The target is a DUF6438 domain-containing protein from Tenacibaculum.

Target sequence: MKETPLLYYGKTPCMGKCPVFDMYVYNDGKVIYKGLQNVTLEGEHKFSLSKNQLQEIEDELKKVDFNIKNETIRDLPSTILKYNGKKLSVRNKEKIKDLVRLLEKIIE

Starting minibinder sequence: NPPPPSDLSLREMFRFLRFLKRKGEPVADNLLRHYDELDLRDPDDIRYIRRQVQSFARKYPDLYRYFFNQ

The two are predicted to dock like this:
């Protein structure tokens, strides 16, 4: 049975030079990152989180309101977060900025 | 001459995205993981997908011509 990630964090393309990537974080602190387009770090990369880093991410995940459904999809990219069978798709990362900061620090 | 992307049905657009995924295009794969043809109802989402297909048609004109002129 394939290991299920703790969370997925990614971005879809835009019509310009927006980053497109997939990031998978696992319960054991393994991270698989795939830089797809317009990213500094291209291709597949693996990282390991400390227990502290993983705990901080889990603490911020508990604060996320996955019931925010009013962000209309425009012709702009989505930031997508999947956790525990729930999906959040947003254009404005301000509501999850602390979580985003922790995740993006992994790949600098 | 292949049809312009503005004339493609939703089904045709997703068939082309799946073709690009099979050819190793990772952004097509990303789109297919986040957009499902059977559940795509919002006109803004359909327009978004059409614009991505337009971008792929410009980036890979020979593949676009090949796929739609078969």
């Amino acid at each position: 049975m394939k290991e299920t990630p703790l969370l997925y964090y990614g971005k879809t393309p835009c019509m310009g030079k927006c980053p497109v990537f997939d990031m998978y974080v696992y319960n054991d602190g393994k991270v698989i990152y795939k830089g797809l387009q317009n990213v500094t770090l291209e291709g597949e990369h693996k990282f390991s989180l400390s227990k502290n880093q993983l705990q901080e991410i889990e603490d911020e995940l508990k604060k996320v309101d996955f019931n925010i459904k009013n962000e209309t999809i425009r012709d702009l990219p989505s930031t997508i977060l999947k956790y525990n069978g729930k999906k959040l798709s947003v254009r404005n990362k301000e509501k999850i900025k602390d979580l985003v900061r922790l995740l993006e620090k992994i790949i600098e | 001459n292949p049809p312009p992307p503005s004339d493609l049905s939703l089904r045709e657009m997703f068939r082309f995205l799946r073709f690009l995924k099979r050819k190793g295009e990772p952004v097509a794969d990303n789109l297919l993981r986040h957009y499902d043809e059977l559940d795509l109802r919002d006109p803004d989402d359909i327009r978004y997908i059409r614009r991505q297909v337009q971008s792929f048609a410009r980036k890979y004109p020979d593949l676009y011509r090949y796929f739609f002129n078969q």

Every structure described here, and every gain, loss or neutral result, is computed rather than measured.

## Mutant 1: H34I and Y35Q

H34->I replaces a helix 2 histidine that hydrogen-bonds to target Y8 and rests against Y8, T12 and I80. Y35->Q replaces a loop tyrosine that grazes target S78. By the score, the mutant is far inferior to the starting design, which remains the baseline. No reliable complex is predicted. Isoleucine's inability to form the side-chain hydrogen bond may matter, but either mutation could be responsible.

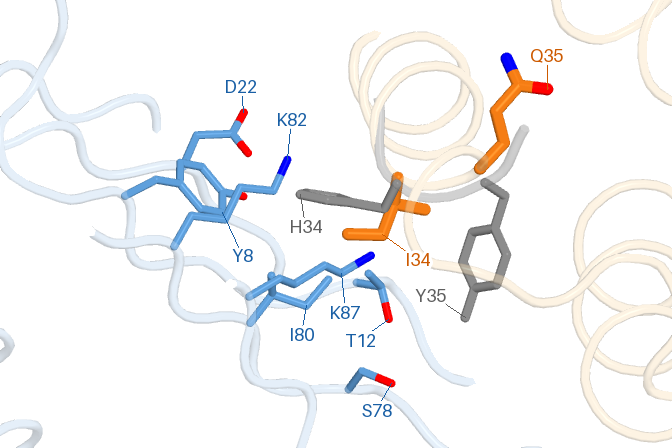
H34->I and Y35->Q overlaid on the baseline pose near target Y8, S78 and I80, with old side chains gray, new ones orange and target residues blue. In every panel, a dashed line is a polar contact in that particular model; the text follows the consensus of the predictions, so the two can differ.

## Mutant 2: R47E

R47->E reverses the charge of a helix 4 residue with no stable target contact. The score is essentially unchanged, and the mutation is not kept. Glutamate also stays unengaged, which probably explains the tolerance.

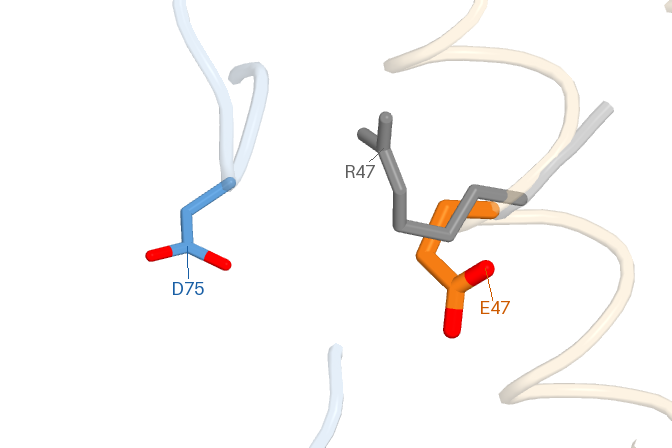
R47->E, shown with target D75.

## Mutant 3: R33K and Y48E

R33->K alters the salt-bridge partner of target D22. Y48->E removes a helix 4 tyrosine that lies against target P13 and hydrogen-bonds to its backbone and to T12. The pair scores as far inferior and is dropped. Its placement on the target is uncertain. Lysine preserves the charge, so trading an aromatic ring for a carboxylate is the likelier cause, though neither mutation is isolated.

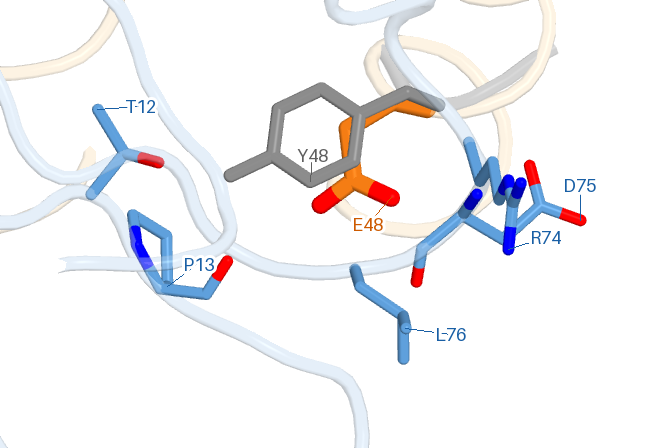
Y48->E overlaid on the baseline pose near target T12, P13 and D75.

## Mutant 4: H34Y and Q52D

H34->Y enlarges the residue that meets target Y8, T12 and I80, while Q52->D changes a helix 4 glutamine lying against target P13. The result is far inferior by the score, so the baseline stands. No dependable pose emerges. Tyrosine may crowd its site, or aspartate may be poorly suited to the nonpolar proline ring.

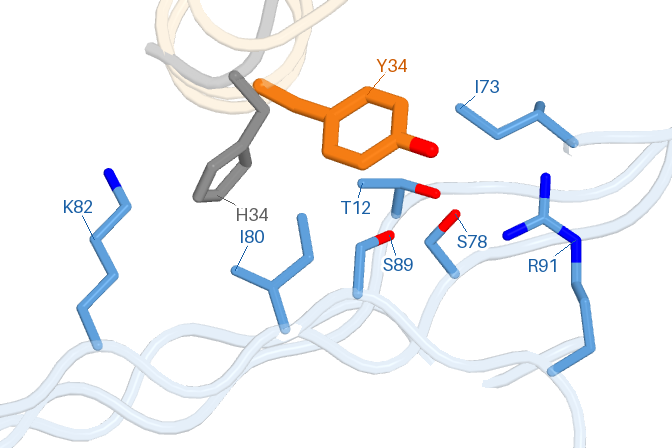
H34->Y overlaid on the baseline pose near target T12, I80 and K82.

## Mutant 5: P26D and Y35F

P26->D and Y35->F change residues that only brush target L36 and S78, respectively. This mutant is far inferior by the score and is discarded. It cannot be placed with confidence, and such light original contacts do not explain the loss.

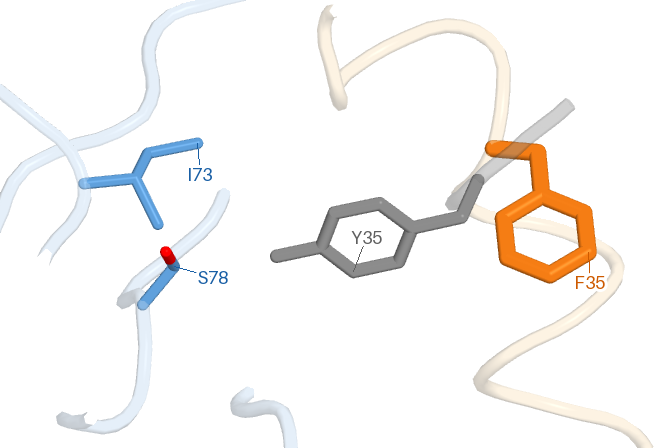
Y35->F overlaid on the baseline pose near target I73 and S78.

## Mutant 6: Q52I

Q52->I puts a branched hydrophobic side chain where glutamine rests on target P13. The score rates it superior, and it becomes the baseline.

Isoleucine itself only grazes P13, but the pose shifts. Binder P26 and V27 settle against target L36, and binder D36 pairs with target K87. Binder L31, Y48 and R51 lose, respectively, packing with target P13, a hydrogen bond to T12 and a salt bridge to D75. The benefit may come from this repositioning more than from any direct contact.

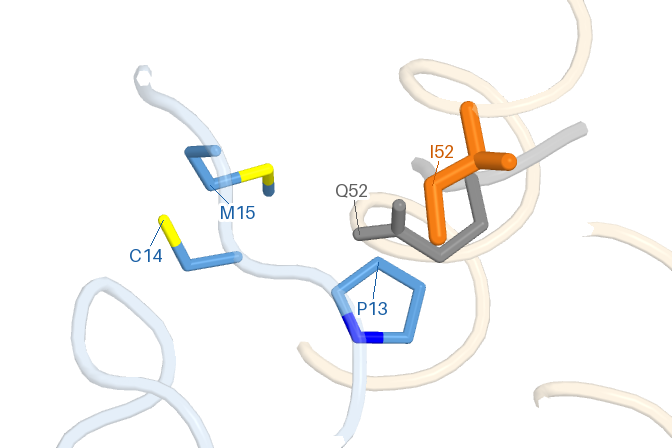
Q52->I beside target P13, C14 and M15.

## Mutant 7: D45G

D45->G removes a helix 4 side chain that forms a salt bridge with target R74. Mutant and baseline are comparable by the score, and aspartate stays. Glycine makes no lasting contact, while binder D44 now meets target R74 and binder E37 meets target S89. The bridge appears dispensable, or these contacts offset its loss.

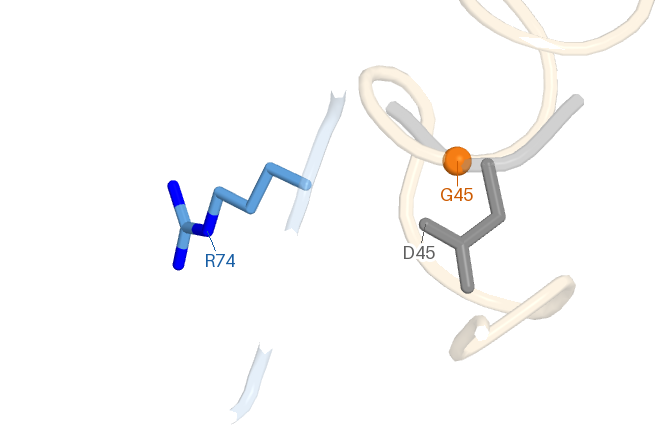
D45->G, shown with target R74.

## Mutant 8: N30H and E37L

N30->H replaces a helix 2 asparagine that hydrogen-bonds to target D22 and the K11 backbone and touches V20 and L36. E37->L replaces a helix 3 glutamate that contacts target I80, pairs with K87 and hydrogen-bonds to S89. Scored as far inferior, the pair is rejected. Histidine keeps the K11 bond but not the D22 bond, and leucine offers only packing. Lost polar interactions at either site could account for the result.

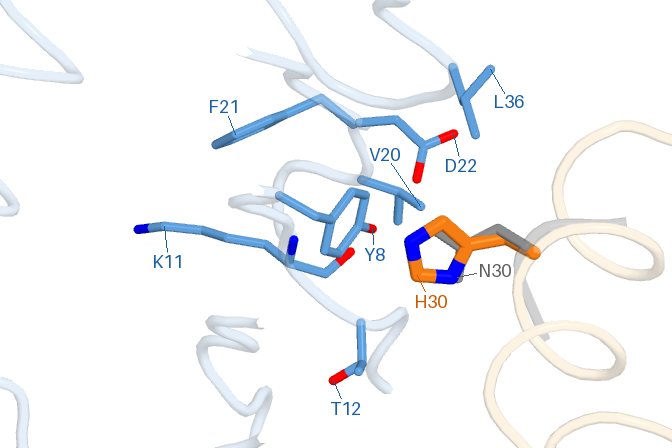
N30->H among target K11, T12, V20, D22 and L36.

## Mutant 9: R18Y and E37F

R18->Y changes a helix 1 residue without persistent target contacts, and E37->F replaces the glutamate that engages target I80, K87 and S89. The mutant is far inferior by the score and is not retained. With no trustworthy pose, a poor fit of phenylalanine cannot be separated from an effect of tyrosine on the binder's fold.

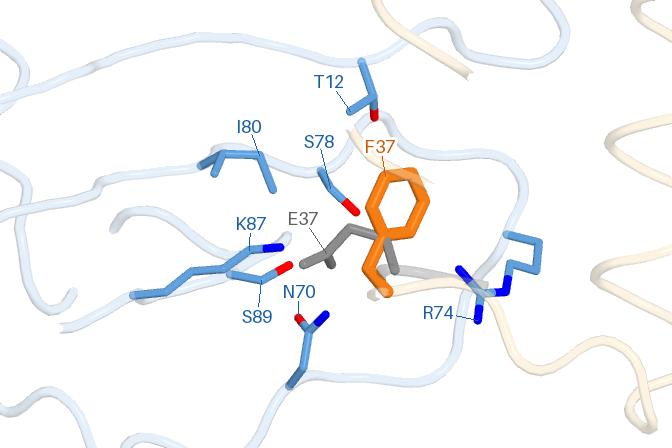
E37->F overlaid on the baseline pose near target I80, K87 and S89.

## Mutant 10: H34N and D42N

H34->N shrinks the residue that hydrogen-bonds to target Y8 and touches T12 and I80. D42->N neutralizes a loop residue with no regular target partner. The combination proves superior by the score, and both mutations join the baseline.

In a shifted pose, binder N34 keeps the histidine's contacts and adds a hydrogen bond to target K82 and, through its own backbone, another to K87. Binder N42 just reaches target T72. Binder R33 gains a hydrogen bond to target Y24, and binder L31 returns to target P13, although binder D36 loses its salt bridge. A compact amide plausibly suits the polar groups around position 34, but its contribution is not isolated.

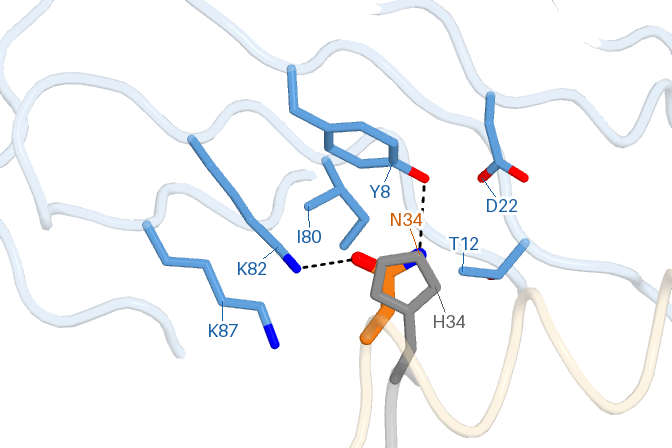
H34->N among target Y8, I80, K82 and K87.

## Mutant 11: N30Q and D45E

N30->Q and D45->E each lengthen a side chain by one methylene. The asparagine hydrogen-bonds to target D22 and the K11 backbone, whereas the aspartate has no stable partner in this baseline. By the score the mutant is superior, and both mutations are carried forward.

Binder Q30 keeps both bonds and adds one to the backbone of target F21. Binder E45 hydrogen-bonds to target N70 and forms a salt bridge with R91, and binder D39 now pairs with target K87. Extra reach with unchanged chemistry probably helps at one or both positions.

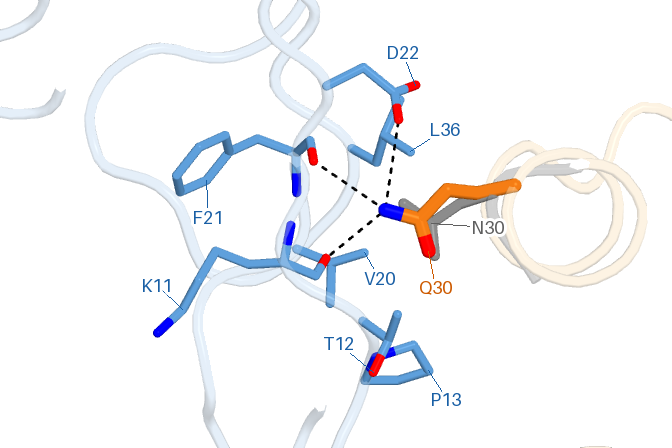
N30->Q among target K11, F21, D22 and L36.

## Mutant 12: Y35E and I52N

Y35->E replaces a tyrosine now hydrogen-bonded to target S78, and I52->N replaces an isoleucine now seated on target P13. The score is far inferior, leaving the baseline in place. Glutamate finds no steady partner, asparagine only skims target P13 and M15, and binder N34 loses hold of target Y8. Either weaker nonpolar packing or disturbance around the loop may be responsible.

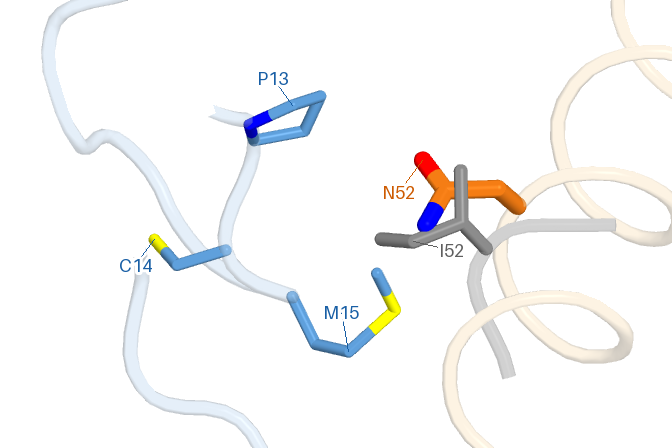
I52->N beside target P13, C14 and M15.

## Mutant 13: Q30W

Q30->W substitutes an indole for the amide that bonds to target D22 and the K11 and F21 backbones. This single mutation is far inferior by the score and is set aside. No convincing complex is predicted. Tryptophan is probably too bulky here, and it cannot both donate and accept hydrogen bonds as an amide does.

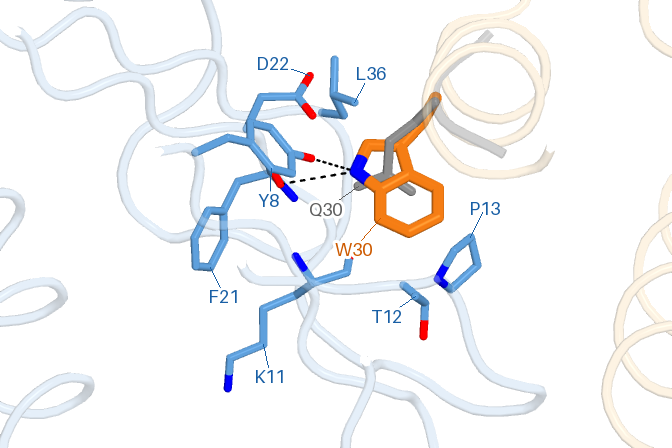
Q30->W overlaid on the baseline pose near target K11, F21 and D22.

## Mutant 14: D39V and Y48L

D39->V removes the helix 3 salt bridge to target K87. Y48->L replaces the tyrosine that rests on target P13 and bonds to its backbone and to T12. The pair is far inferior by the score, and neither is kept. Valine is unengaged, and leucine touches target P13 and C14 without hydrogen bonds. Binder D44 and E45 also lose their links to target T72 and R91, suggesting that helix 4 is less well anchored.

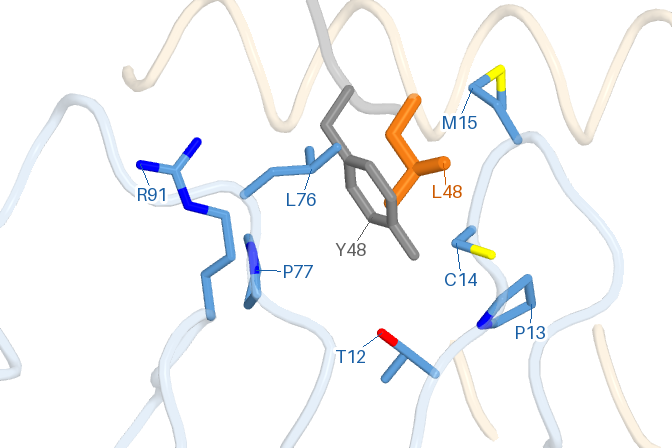
Y48->L near target T12, P13 and C14.

## Mutant 15: R47E

R47->E recurs on the current baseline, where the arginine still lacks a consistent target contact. The score stays about level, and the baseline is retained. Glutamate gains no partner. The links from binder D39 to target K87 and from binder D44 to target T72 disappear, which suggests that neither is essential.

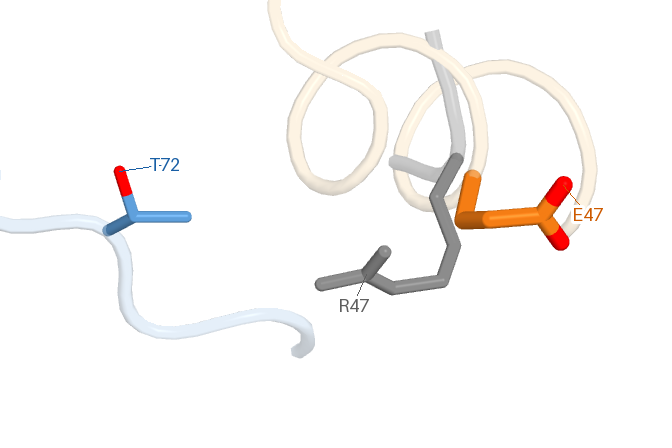
R47->E, shown with target T72.

## Mutant 16: V27R and R33I

V27->R replaces a helix 2 valine lying against target P13 and Q37. R33->I replaces the arginine that pairs with target D22 and hydrogen-bonds to Y24 and, through its own backbone, K82. The mutant scores as inferior and is not adopted. Binder R27 preserves the packing and adds a hydrogen bond to target Q37, but binder I33 merely brushes target K82. Losing the polar network at position 33 is the likelier cost.

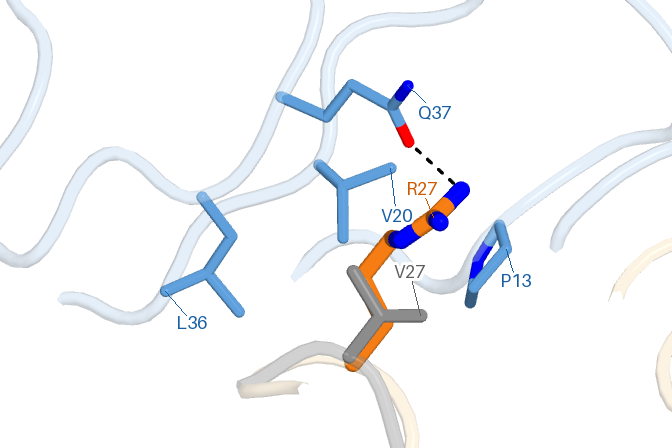
V27->R near target P13, V20 and Q37.

## Mutant 17: Q30H and E45D

Q30->H changes the glutamine bonded to target K11, F21 and D22, and E45->D shortens the glutamate that reaches target N70 and R91. Together they are far inferior by the score, so the baseline holds. Histidine loses the F21 bond and aspartate the N70 bond, while their other polar links survive. A rigid ring may match the target backbone less well than a flexible amide, although the shorter acid could also contribute.

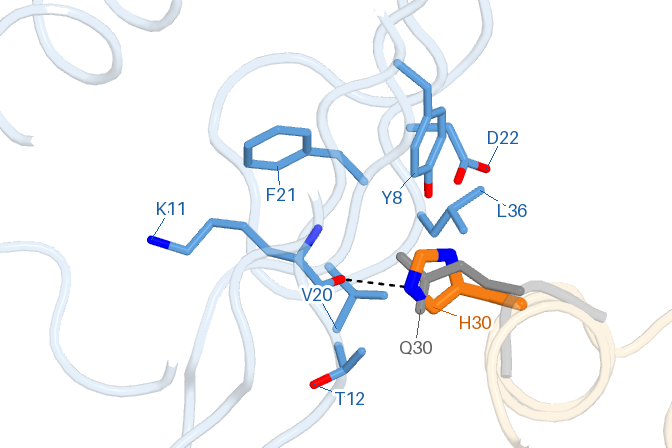
Q30->H among target K11, V20, F21 and D22.

## Mutant 18: Y48Q

Y48->Q exchanges the tyrosine at target T12 and P13 for a polar side chain without a ring. The score marks it as far inferior, and tyrosine stays. Glutamine keeps both hydrogen bonds and adds one to the backbone of target L76, but no longer packs against P13. Hydrogen bonds alone thus seem unable to replace an aromatic face against proline.

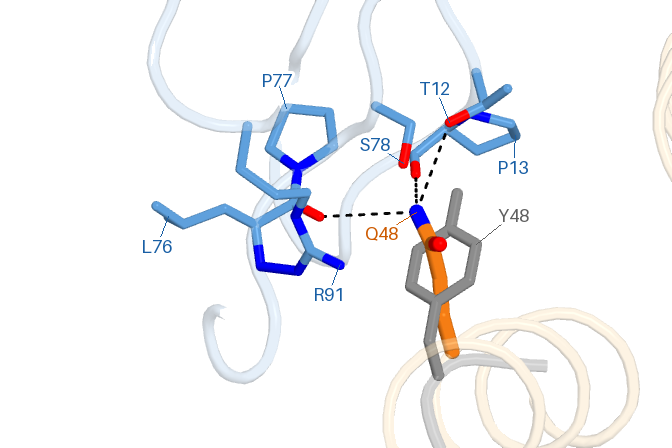
Y48->Q near target T12, P13 and L76.

## Mutant 19: R47P and Y48L

R47->P places proline at an unengaged helix 4 position, and Y48->L replaces the neighboring tyrosine that holds target T12 and P13. The outcome is far inferior by the score, and both are rejected. Proline makes no stable contact, and leucine only grazes target P13 and R91. Loss of the tyrosine's ring and hydroxyl probably matters, and proline may also distort the helix.

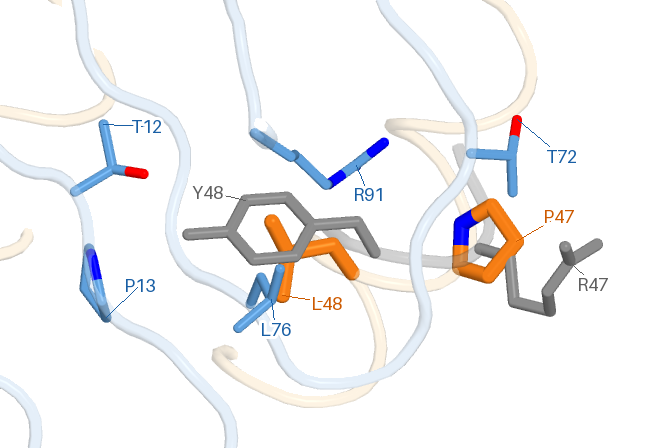
Y48->L and R47->P near target T12, P13 and R91.

## The final design and what the target favors

Mutant 11 is the best design overall, carrying N30->Q, H34->N, D42->N, D45->E and Q52->I. It is far superior to the start by the score, and its interface is predicted with confidence.

Final sequence: NPPPPSDLSLREMFRFLRFLKRKGEPVADQLLRNYDELDLRNPDEIRYIRRIVQSFARKYPDLYRYFFNQ

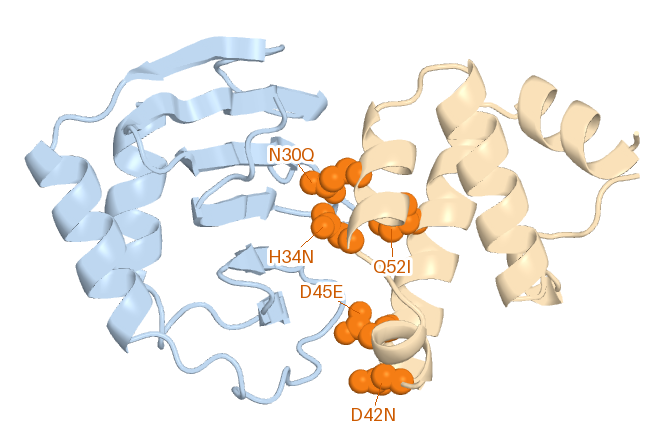
The final complex, with the target pale blue, the binder pale orange and side chains that differ from the start as orange spheres.

The predictions favor a polar helix 2 facing the target's strands. Binder position 30 suits an amide, with glutamine reaching target D22 and the K11 and F21 backbones. Position 33 suits arginine, which engages target D22 and Y24, and position 34 suits a compact hydrogen-bonding residue such as asparagine near target Y8 and K82. Much of this evidence comes from paired mutations.

Around target P13, the predictions favor nonpolar packing from binder V27, L31 and I52, together with Y48, which supplies both a ring and hydrogen bonds. Binder E45 and R51 add salt bridges to target R91 and D75, and binder Y35 hydrogen-bonds to target S78. Binder position 47 tolerates charge reversal.

The clearest things to avoid in the binder are tryptophan at 30 and loss of the tyrosine ring at 48. On paired evidence only, the predictions also disfavor histidine at 30, isoleucine at 33, isoleucine or tyrosine at 34, replacement of Y35, hydrophobic residues at 37, proline at 47 and short polar residues at 52.